Variants of a minibinder against a GntR family regulator

The target was a GntR family transcriptional regulator from Lactobacillaceae.

Target sequence: MQVNDQSGLPYYEQLILHVKQQIVQGILQPGDRLPSVRDMARQEQLNPNTVSKAYKQLEAQQVITTVHGKGTYVRETAVVAGDSAQVVATKKQLFTLLTELRYLGVPLDEVVKWIKEAYQGVEQ

Starting binder sequence: SSNLSPAQIRRLKRQLLQAAMHLENLVARLRRKAAAGPGVTEAERRRDRATIAEAQRALRQIQRDLAELDELERQ

All structures and binding effects here were computed rather than measured, so they may be mistaken.

We began with R to A at position 29, on the binder's first helix. The arginine made a hydrogen bond to the target's Q29 and a salt bridge with its D32. With this mutation, predicted binding suffered. The variant could not be placed reliably on the target, probably because alanine had neither the reach nor the charge to hold that loop.

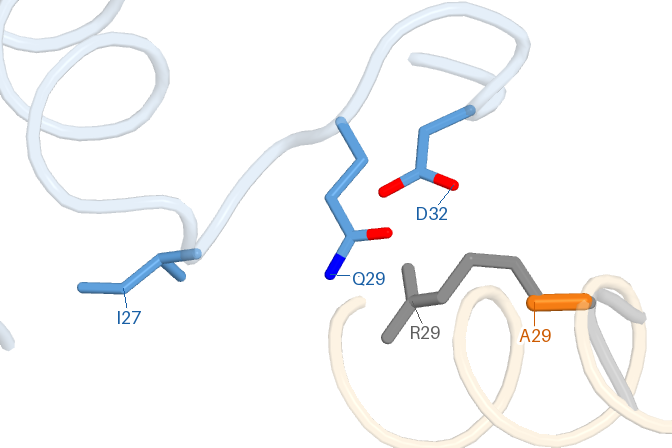
R to A at position 29, overlaid on the baseline pose, with the old side chain in gray, the new one in orange and target I27, Q29 and D32 in blue. In every panel, a dashed line is a polar contact in that particular model; the text goes by what most predictions agree on, which may be fewer bonds.

Next came R to E at position 11, on the same helix, where the arginine had no lasting contact with the target. Compared with the baseline, this produced tighter predicted binding, and the variant became our new baseline. The glutamate only grazed the target's Q2, so contacts did little to explain the gain.

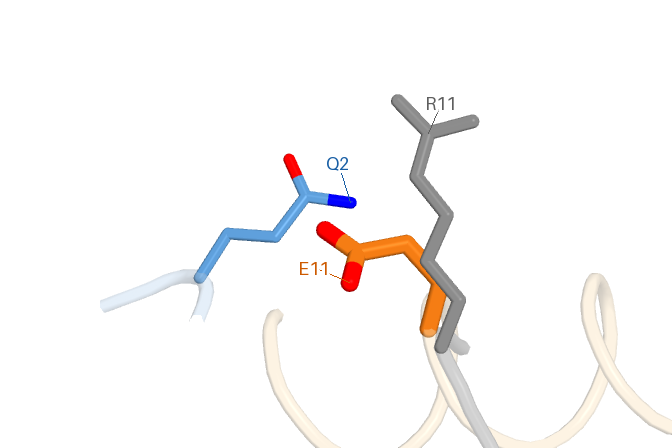
R to E at position 11, beside target Q2.

The next variant combined L to Y at position 17, Q to E at position 18 and R to A at position 57. L17 rested on the target's Q43, and Q18 lay close to the target's M1, H18, Q22 and Q43. R57, on the second helix, had no regular partner on the target. For this variant, computed affinity improved, and all three mutations were carried forward. Y17 lay against target R42 and Q43, while A57 stayed out of the interface. E18 formed hydrogen bonds to target H18 and Q22, despite the like charge of target E44 nearby. Those bonds may have helped, but no mutation was tested alone.

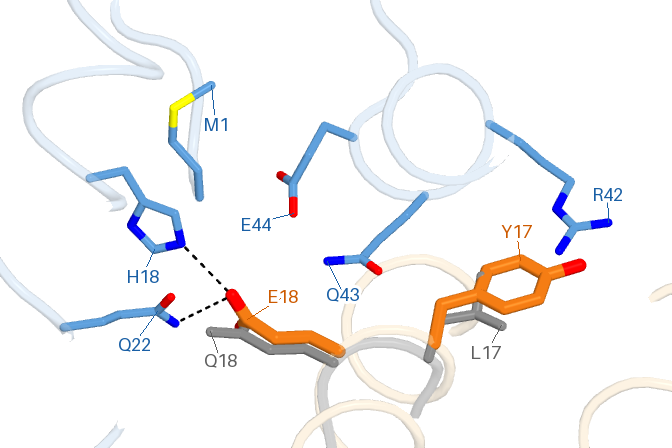
Q to E at position 18 and L to Y at position 17, with target H18, Q22, R42, Q43 and E44.

Then Y to L at position 17 removed the ring that lay on target R42 and Q43. According to the prediction, this made the binder better at holding the target, and leucine stayed. It rested on Q43 as before. The tyrosine had apparently been a burden, which pointed to the mutations at 18 or 57 as the source of the previous gain.

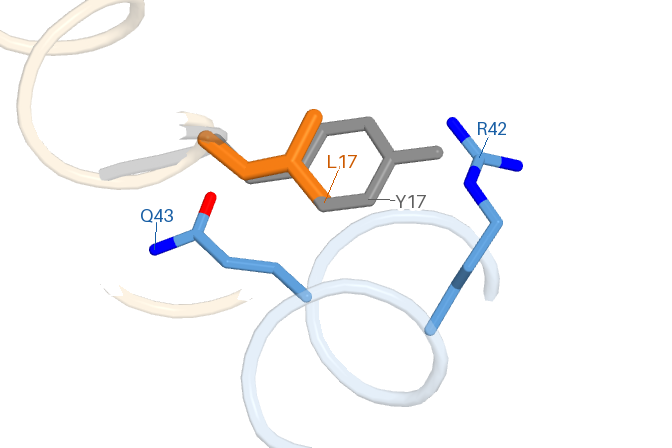
Y to L at position 17, with target R42 and Q43.

At the same site, L to K at position 17 replaced the leucine touching target Q43. Here, modelled binding suffered. Lysine still touched Q43, so the contacts gave no clear explanation. Perhaps its slender, charged side chain covered that patch of helix less well.

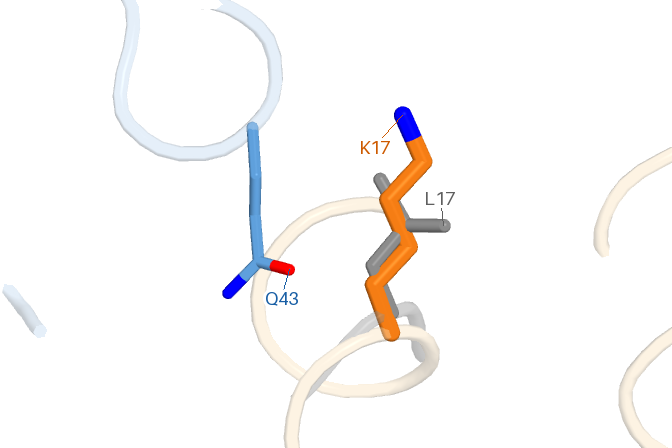
L to K at position 17, beside target Q43.

Now consider E to K at position 11, where the glutamate brushed target Q2 and Q45. Set against the baseline, it gave looser predicted binding. Lysine found no stable partner, and the binder's R14 stopped leaning on target M1. Since both arginine and lysine ranked below glutamate, negative charge seemed to suit this spot, possibly by steadying R14 one helical turn away.

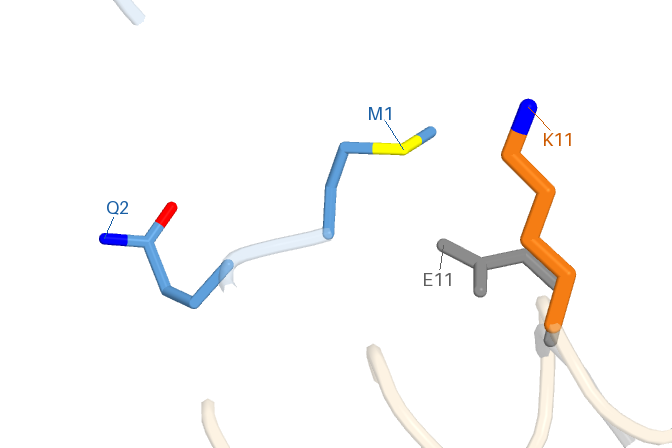
E to K at position 11, with target M1 and Q2.

Another variant brought together R to S at position 14, L to R at position 17 and R to E at position 32. R14 made a hydrogen bond to the backbone of target M1 and a salt bridge with target E44. L17 sat on target Q43, and R32 skimmed target G31 and D32. Predicted affinity declined sharply, and no dependable bound arrangement emerged. Losing the R14 bonds was a plausible cause, although the three effects could not be separated.

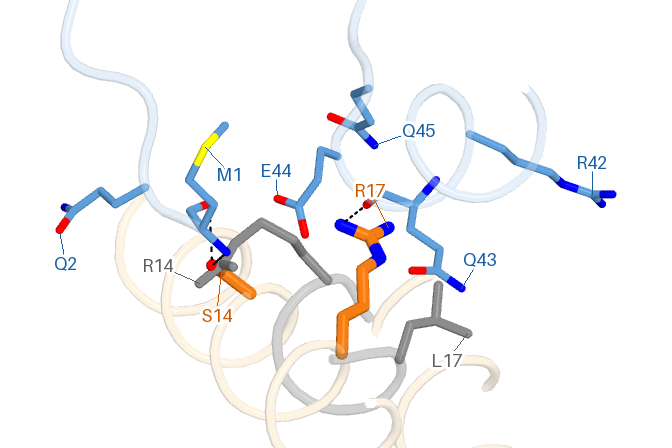
R to S at position 14 and L to R at position 17, with target M1, R42, Q43 and E44.

R to F at position 14 changed only the arginine linking target M1 and E44. By the prediction, it left the binder much worse at holding the target, with its placement uncertain. A nonpolar ring could supply neither the hydrogen bond nor the salt bridge, and this baseline appeared to depend on them.

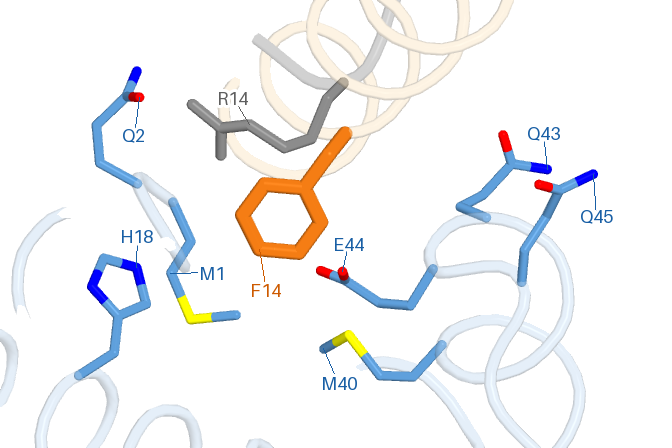
R to F at position 14, with target M1, Q2, Q43 and E44.

What about R to Q at position 14, again replacing the link between target M1 and E44? On this mutation, computed binding suffered badly. Glutamine made hydrogen bonds to E44, including its backbone, but lost M1 and the salt bridge. Polarity alone seemed insufficient in this baseline.

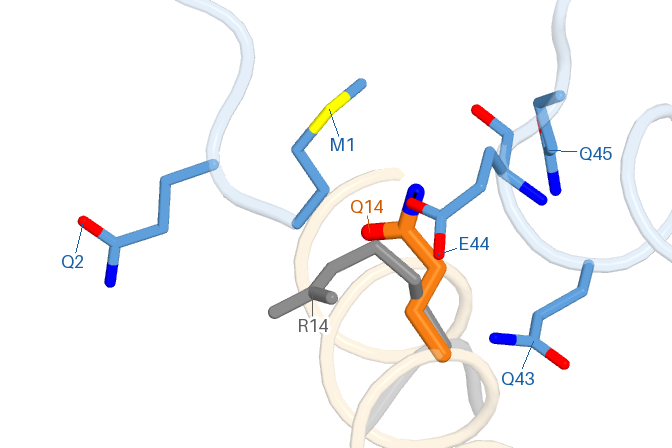
R to Q at position 14, with target M1, E44 and Q45.

We then had E to L at position 11, R to Y at position 14 and R to H at position 32. On the target, E11 had grazed Q2 and Q45, R14 had held M1 and E44, and R32 had brushed G31 and D32. Relative to the baseline, the trio produced far looser predicted binding. The complex could not be modelled with confidence. That fitted the earlier losses of R14, though the other mutations may have contributed.

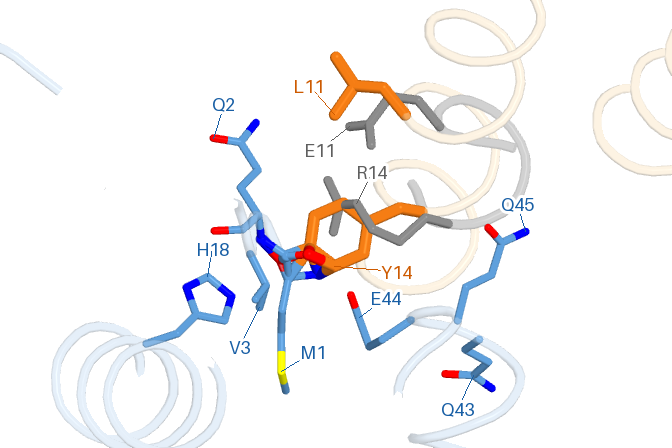
R to Y at position 14 and E to L at position 11, with target M1, Q2, E44 and Q45.

Farther along the helix came N to T at position 25, R to Y at position 29 and R to H at position 32. All three faced one target loop: N25 bonded to the backbone of R33, R29 engaged Q29 and D32, and R32 lightly touched G31 and D32. For this combination, expected affinity fell steeply, and the binder's position was unresolved. The likely cost was losing a backbone hydrogen bond and a salt bridge together, but the share of each mutation was unknown.

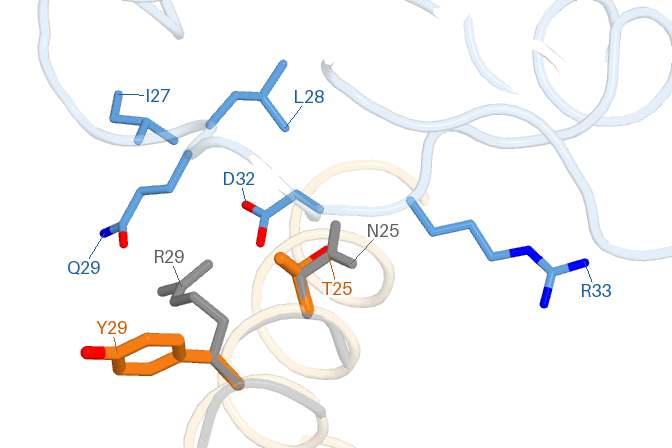
R to Y at position 29 and N to T at position 25, overlaid on the baseline pose, with target Q29, D32 and R33.

Next was M to W at position 21, where methionine rested against target P35. The prediction was that this made the binder better at holding the target, and the variant became the baseline. Tryptophan kept P35, reached target Q22, L28, L34 and M40, and made a hydrogen bond to the backbone of target R33. Its broad ring probably filled a largely hydrophobic hollow that methionine had left partly empty, with the ring's NH providing a polar anchor.

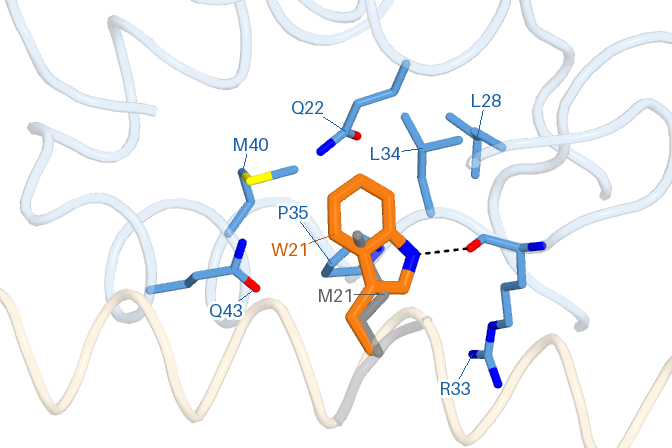
M to W at position 21, with target Q22, L28, R33, L34, P35 and M40.

E to I at position 18 replaced the glutamate that bonded to target H18 and sat near the negative charge of target E44. With this change, predicted binding suffered. Isoleucine lay against target Q43 instead. The binder's R14 shifted its packing from target M1 to Q2, and its R10 lost a backbone hydrogen bond to target Q45. The bond to H18 seemed worth more than relief from charge repulsion.

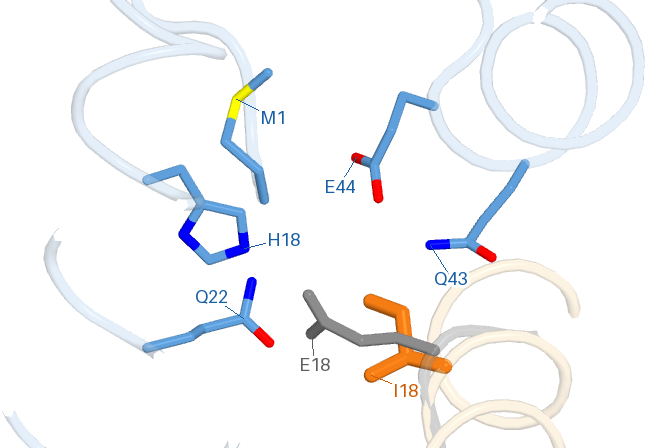
E to I at position 18, with target H18, Q22, Q43 and E44.

R to N at position 32 altered the residue skimming target G31 and D32. Compared with the baseline, it gave about equivalent computed binding and was not kept. Asparagine made no persistent contact, suggesting that this edge of the interface contributed little.

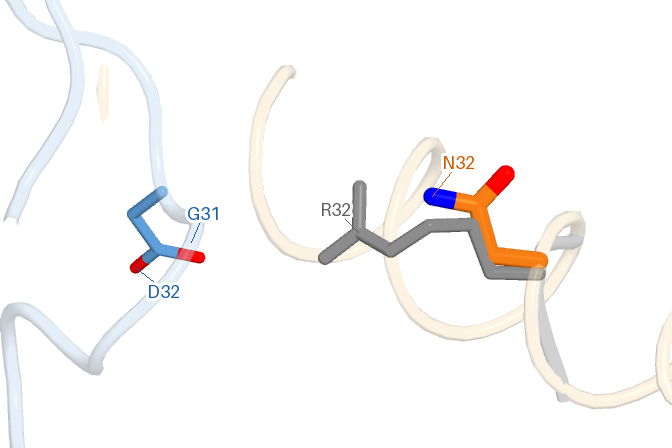
R to N at position 32, with target G31 and D32.

R to Q at position 14 then came up again, now alongside W21, with the arginine still holding target M1 and E44. Predicted affinity held roughly steady, and the baseline retained arginine. Glutamine bonded to E44 and again gave up M1 and the salt bridge. The same mutation had been very costly earlier, so the added grip of W21 had probably made the binder less dependent on R14.

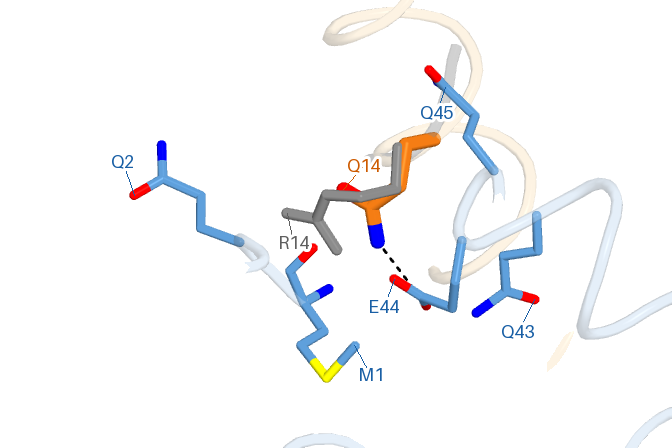
R to Q at position 14, with target M1, Q43 and E44.

L to R at position 17 replaced a leucine that now touched both R42 and Q43 of the target. According to the prediction, the binder was neither clearly better nor worse at holding the target, and leucine stayed. Arginine kept both contacts while bringing its positive charge near R42. Its packing may have offset the repulsion, or W21 may have provided a cushion that the earlier lysine variant lacked.

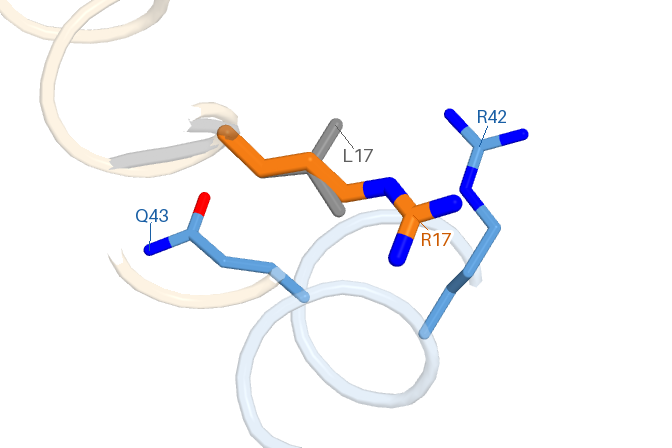
L to R at position 17, with target R42 and Q43.

The best design overall was therefore the baseline carrying E11, E18, W21 and A57. It ranked far above the start in predicted binding, and its interface was modelled with confidence.

Final binder sequence: SSNLSPAQIRELKRQLLEAAWHLENLVARLRRKAAAGPGVTEAERRRDRATIAEAQAALRQIQRDLAELDELERQ

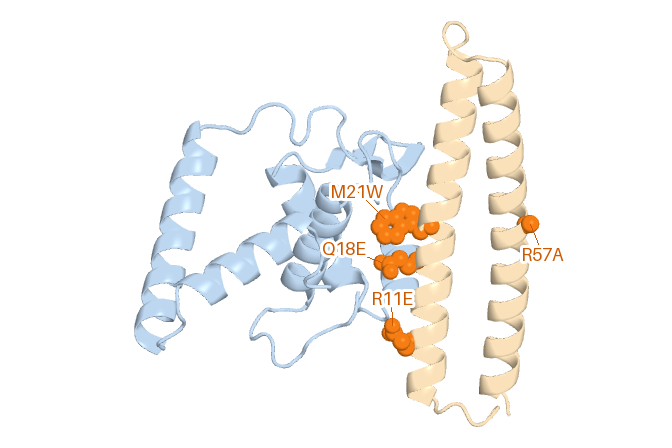
The final complex, with the target in pale blue, the binder in pale orange and side chains that differ from the start as orange spheres.

So what did this target want from a binder? The predictions favored one helix with tryptophan at position 21, set against the target's L28, L34, P35 and M40. Around it they favored polar partners: glutamate at 18 for target H18, arginine at 29 for target D32, and arginine at 14 for target M1 and E44, although glutamine served there once W21 was present. The binder's R10, H22 and N25 added hydrogen bonds, but were never varied alone. Leucine suited position 17, glutamate suited 11, and position 32 tolerated asparagine. The predictions argued against positive charge at 11, tyrosine or lysine at 17, and trading the polar contacts at 14, 18 or 29 for nonpolar side chains.